Design review of a nanobody against a Limosilactobacillus cold-shock domain protein

The target was a cold-shock domain (CSD) protein from Limosilactobacillus, or possibly one domain of it. Its site combined an aromatic strand surface with basic residues in neighbouring loops and a helix.

Target sequence: MNKMIGTVKNYDAAKGWGFITIKDEGDVFVHSRGIEKSSRRFMRPGAKVQLVVIPGARSKQAAHVRVIQ

Starting nanobody (VHH, 122 residues): QVQLVESGGGLVQPGGSLRLSCAASGFTFSKFLLTWVRQAPGKGPEWIADIWPDGESYRDDSTKGRFTISRDNAKNTLYLQMTSLKPEDTALYYCTAAQFDWSRARPLKDYRGPGTQVTVSS

The predicted pose of the binder on its target:
Amino acid sequence: MNKMIGTVKNYDAAKGWGFITIKDEGDVFVHSRGIEKSSRRFMRPGAKVQLVVIPGARSKQAAHVRVIQ
Amino acid sequence: QVQLVESGGGLVQPGGSLRLSCAASGFTFSKFLLTWVRQAPGKGPEWIADIWPDGESYRDDSTKGRFTISRDNAKNTLYLQMTSLKPEDTALYYCTAAQFDWSRARPLKDYRGPGTQVTVSS
């Protein structure tokens, strides 16, 4: 797995989705299912995350997202 | 004019079942990601389930398979079938609808209904 570092652009628990900015990858879609449960509360704009990027049906998306700062 | 209107809530005993509906108008229903969200008193909003334009659906593990999301594009209606209801399921349940610009990784449209109350009590 190619683990990467990103910065949360936005995430809304009421919607179950958001976007993560990754250097040289742009903004990548994240669904709440792709976020470790313990990290979901900390998904605020500017938070640093560790993640992998996987293919999705419509676009690439973030998986195994864990807040690190 | 865009509308999302939820119905089917009410008072139900523990162990009971309810089917919630979210009737939509004013947008192309079949192109939207549709979501059920709940908010209990004193708590933040909690994502329950969503269903994508292609019919793929996901639900949060916390409901342990008791809730099923579905959509009927001919009737512009989203559903949530709830079974084995528990007091902790007491909340305001509302639907949302979102459409995205995937080439720009941005939401285009994002709508929310006023919700329907579900109360699970003896």

Numbering runs sequentially along each chain, without an antibody scheme. Initially, the binder's CDR3 covered target W17, F19 and F29 and reached K15, CDR2 met target F29, H31, R33 and R58, and the framework also touched the site, including target A14 and G16. Nothing was measured experimentally; all structures and binding effects were computational predictions. Each mutant was built on, and compared with, the best design so far, called the incumbent.

Under D110I, in CDR3, the predicted interface became much weaker. Binder D110 had formed a salt bridge with target K15, which isoleucine cannot do. The mutant could not be placed reliably, so the lost charge pairing was only a likely cause. The starting design remained the incumbent.

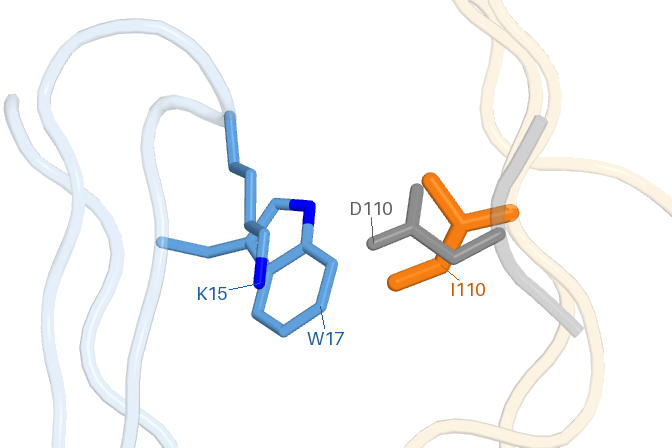
D110I with target K15 and W17, showing the old side chain in gray, the new one in orange and target residues in blue. Dashes in these pictures mark polar contacts in a single prediction; the text follows the consensus of the predictions, so the two can differ.

Under D110E, predicted binding was better. Glutamate kept the salt bridge to target K15 and also lay against target W17, while binder Y58 gained a hydrogen bond to target R33. The extra methylene probably let the acid reach the aromatic surface without giving up its partner. This mutant became the incumbent.

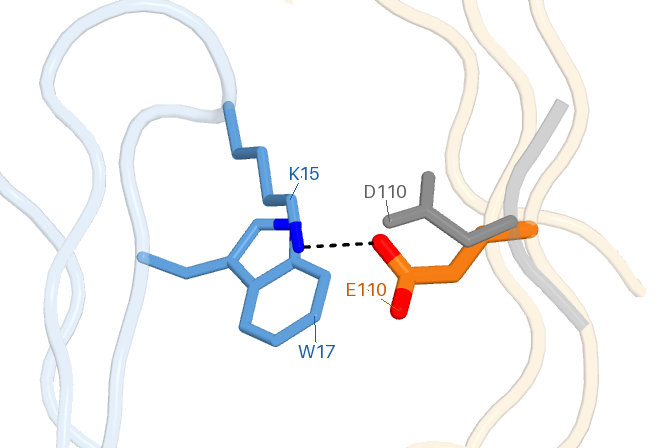
D110E with target K15 and W17.

A note on F100L, in CDR3: computed binding went down sharply. Binder F100 had rested against target W17 and F29, and the mutant had no dependable pose. Leucine is hydrophobic but smaller and not flat, which suggested that this aromatic patch needed a ring opposite it.

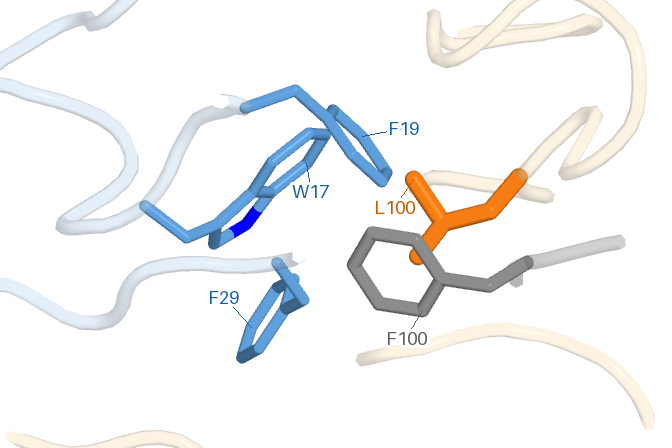
F100L with target W17, F19 and F29.

When W102F, R106E and K109L were engineered into CDR3 together, the target was predicted to find the binder a far looser partner. Binder W102 had contacted target F29, R58 and S59, whereas binder R106 only grazed target F19 and binder K109 made no lasting contact. With no trustworthy placement, this mutant alone could not show which mutation was responsible.

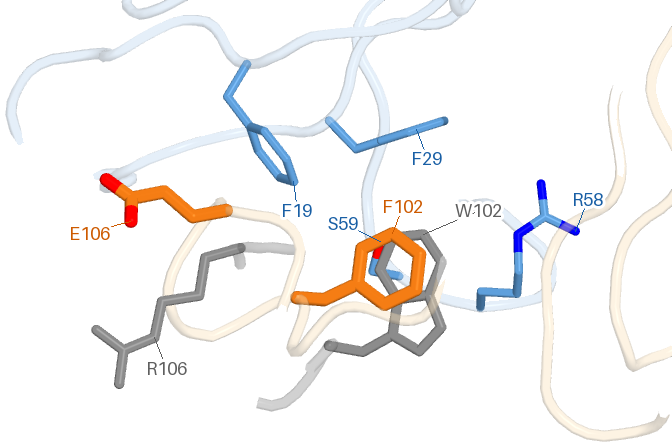
W102F and R106E with target F19, F29, R58 and S59.

Following W102F alone, the modelled complex was much less stable. Phenylalanine touched target F29, R58 and S59 just as tryptophan had, so the contacts did not explain the loss. The smaller ring may have filled the space less well in this version of the loop. The incumbent kept W102.

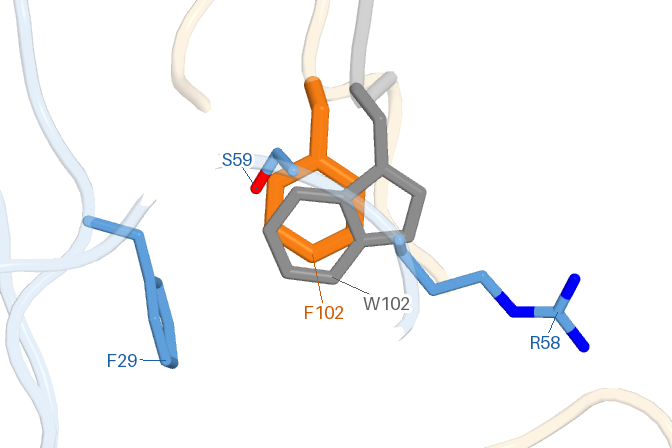
W102F with target F29, R58 and S59.

Under Y58W, in CDR2, the computed interface became weaker. Binder Y58 had lain against target H31 and R33 and hydrogen-bonded to the latter. Tryptophan retained only the packing against R33, and binder W102 lost touch with target S59. The bulkier ring may have shifted the binder on the site.

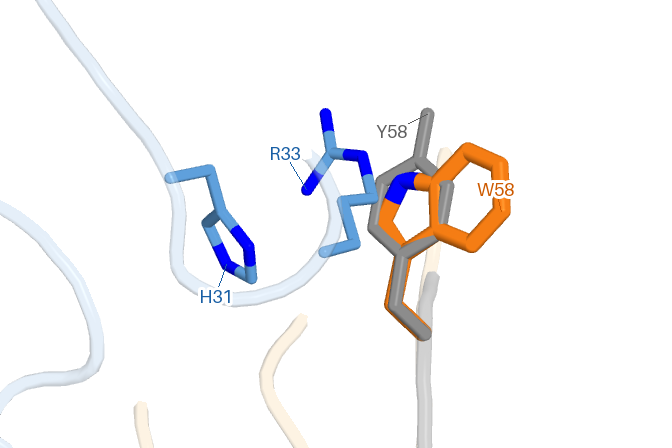
Y58W with target H31 and R33.

Under W102F, A105P and P107V together, all in CDR3, modelled binding was better. Binder F102 still met target F29, R58 and S59, and binder P105 took over alanine's contacts with target F19 and D27. Binder V107 touched target W17, where proline had reached both W17 and F19. Since W102F alone had been strongly unfavorable, its effect appeared to depend on the surrounding loop. Moving the proline may have reshaped CDR3 to suit the smaller ring, although neither companion mutation was isolated. All three joined D110E in the incumbent.

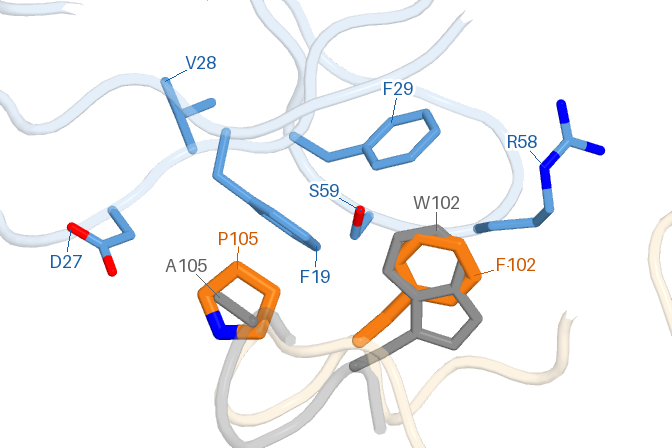
W102F and A105P with target F19, D27, V28, F29, R58 and S59.

A note on Y58N: predicted binding went up. Asparagine sat against target H31 and R33, as tyrosine had in the incumbent, so no new contact accounted for the gain. Taken with Y58W, the result suggested that a compact polar side chain fitted here more easily than a large ring. Y58N was carried forward.

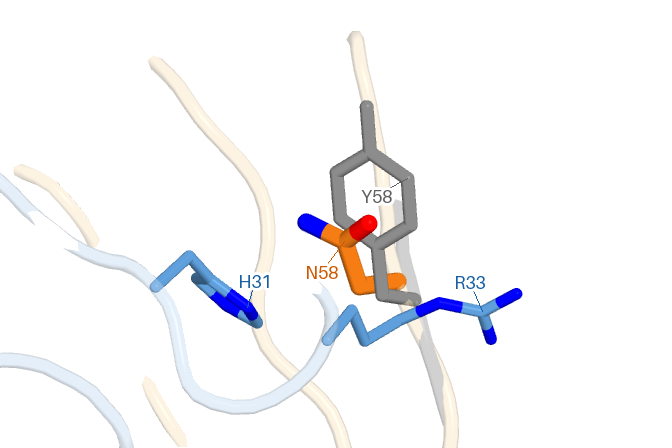
Y58N with target H31 and R33.

When E110I was engineered into this binder, it became a much looser partner for the target in the prediction. Binder E110 had paired with target K15 and leaned on W17; isoleucine lost the salt bridge and only brushed W17. Isoleucine had now fared poorly in place of either acid, pointing to a need for negative charge.

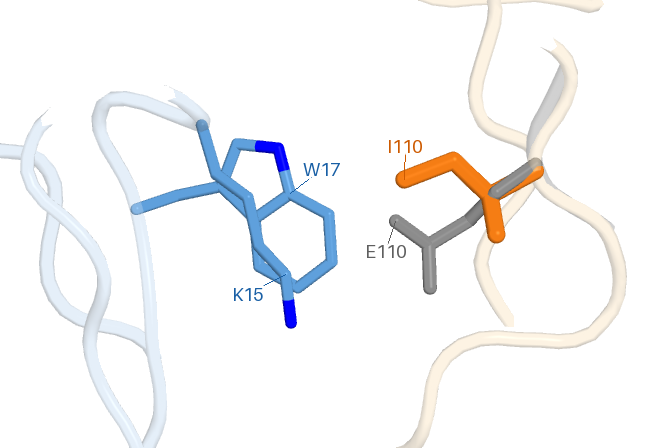
E110I with target K15 and W17.

Following E56R, in CDR2, the complex was predicted to be less stable. Binder E56 had formed a salt bridge with target R58, and the mutation put a positive charge beside that same arginine. Exchanging attraction for repulsion was the probable cause, and E56 was retained.

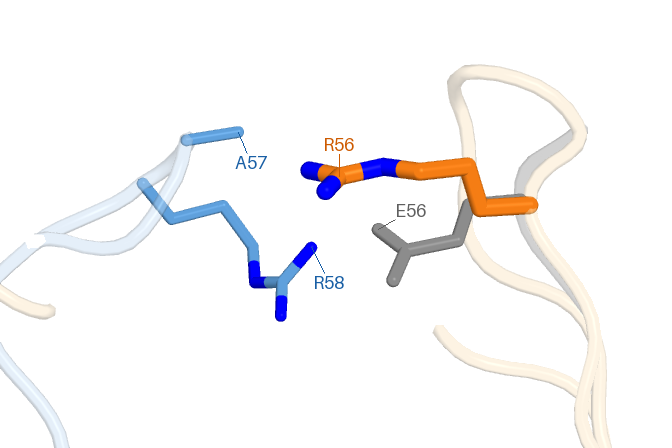
E56R with target A57 and R58.

Under F102Y, the modelled interface became far weaker. Tyrosine kept phenylalanine's contacts with target R58 and S59 but lost the one with target F29. Its hydroxyl may have been hard to accommodate, displacing the ring from its aromatic neighbour.

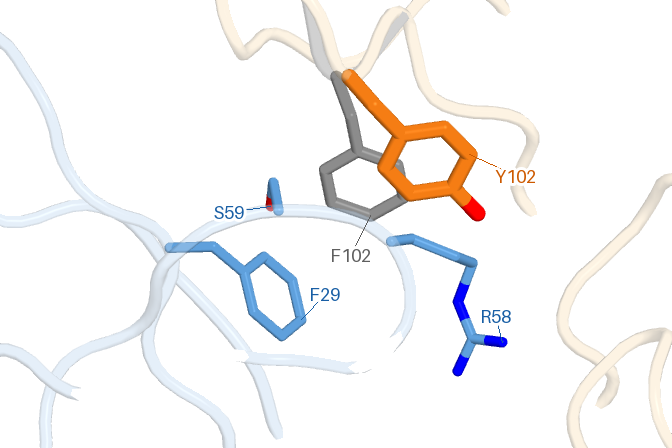
F102Y with target F29, R58 and S59.

Under D50E, W52F and D54S together, all in CDR2, computed binding was much worse. Binder D50 had hydrogen-bonded to target H31, binder W52 had lain against target F29 and R58, and binder D54 had formed a salt bridge with target R58. The mutant gave no convincing pose. The longer acid, the smaller ring and the missing charge could each have contributed.

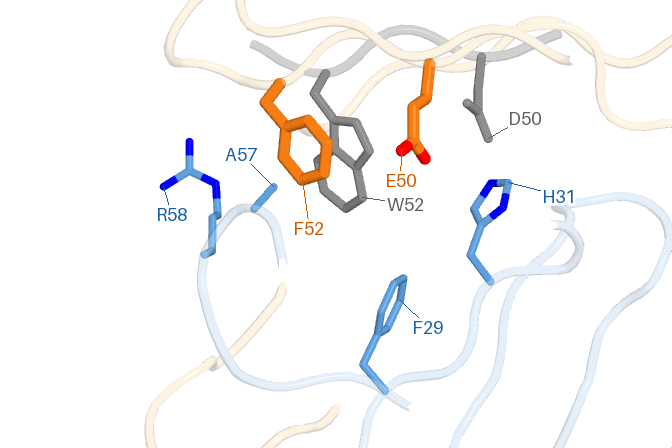
W52F and D50E with target F29, H31, A57 and R58.

A note on W52V: modelled binding went down steeply. No reliable arrangement of the complex emerged. A short, branched valine probably could not span target F29 and R58 as the indole had, since a broad aromatic face suits both a phenyl ring and an arginine.

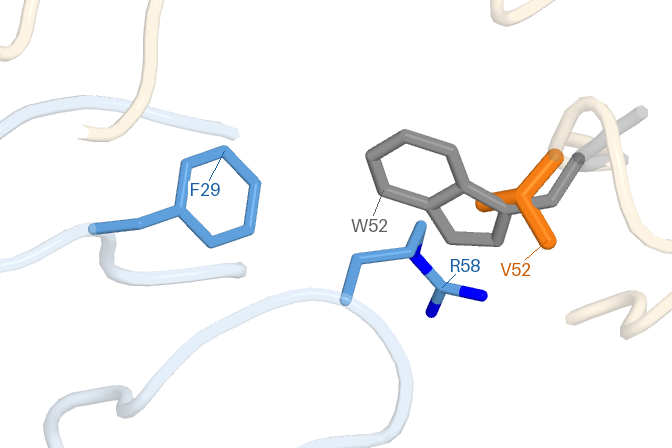
W52V, laid onto the earlier design's pose, with target F29 and R58.

When D50L was engineered into the binder, the target was expected to find it a far looser partner. Binder D50 had both touched and hydrogen-bonded to target H31. Leucine has a similar branched shape, but its side chain cannot hydrogen-bond. That suggested the polar interaction mattered, although the mutant's placement was too uncertain to confirm it.

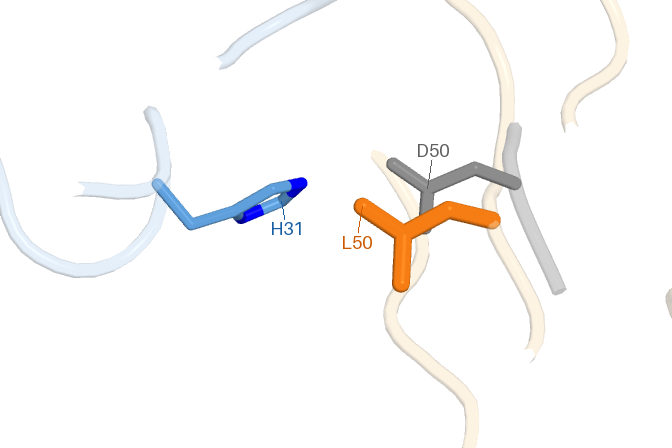
D50L with target H31.

Following P105L, the computed complex was much less stable. Leucine met target F19 and D27 as proline had, so the contacts left the result unexplained. Alanine and proline had both served in incumbents, which hinted that leucine was too large, or that the revised loop relied on proline's rigidity.

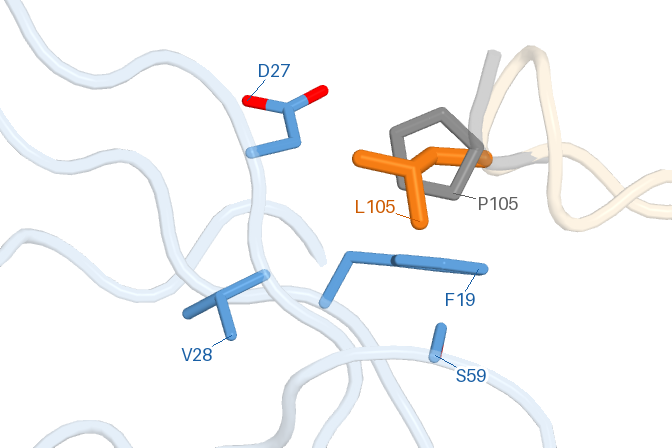
P105L with target F19, D27, V28 and S59.

Under L33S, in CDR1, the predicted interface became weaker. Binder L33 had made only glancing contact with target W17, and serine made no persistent contact. Leucine may have helped shelter the aromatic patch or supported the binder's neighbouring loops.

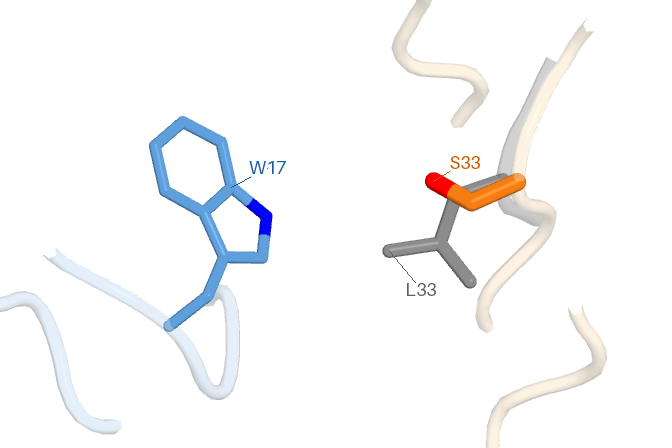
L33S with target W17.

The best design overall was the incumbent established by Y58N, which also carried W102F, A105P, P107V and D110E. It was predicted to bind far better than the starting nanobody, and its interface was modelled with confidence.

Final sequence: QVQLVESGGGLVQPGGSLRLSCAASGFTFSKFLLTWVRQAPGKGPEWIADIWPDGESNRDDSTKGRFTISRDNAKNTLYLQMTSLKPEDTALYYCTAAQFDFSRPRVLKEYRGPGTQVTVSS

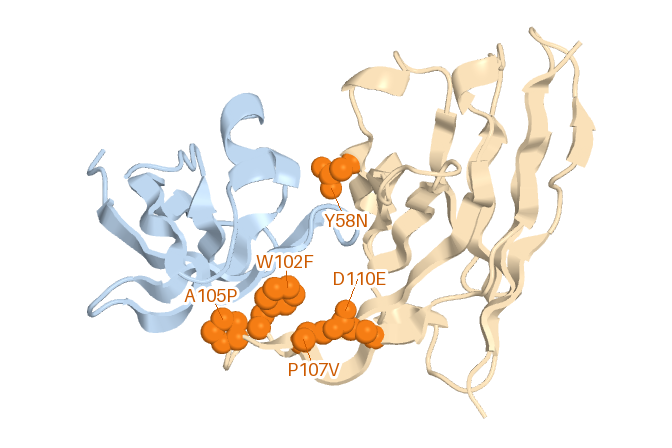
The whole final complex, with the target in pale blue, the binder in pale orange and side chains that differ from the start as orange spheres.

Overall, the predictions favored a binder that met the target's aromatic surface with rings and its basic residues with acids. Binder F100 covered target W17, F19 and F29, while binder W52 and F102 each met target F29 and R58. Phenylalanine at 102 was favored in combination with binder P105 and V107, so those three are best kept together. Binder position 110 needed an acid for target K15, preferably glutamate, which also reached W17. Binder D50 suited target H31, and binder D54 and E56 paired with target R58, although D54 was never changed alone. Asparagine was preferred at binder position 58, and leucine over serine at 33.

The changes to avoid in the binder, according to the predictions, were hydrophobic replacements at 50 and 110, positive charge at 56, aliphatic replacements at 52 and 100, tyrosine at 102, and added bulk at 58 or 105.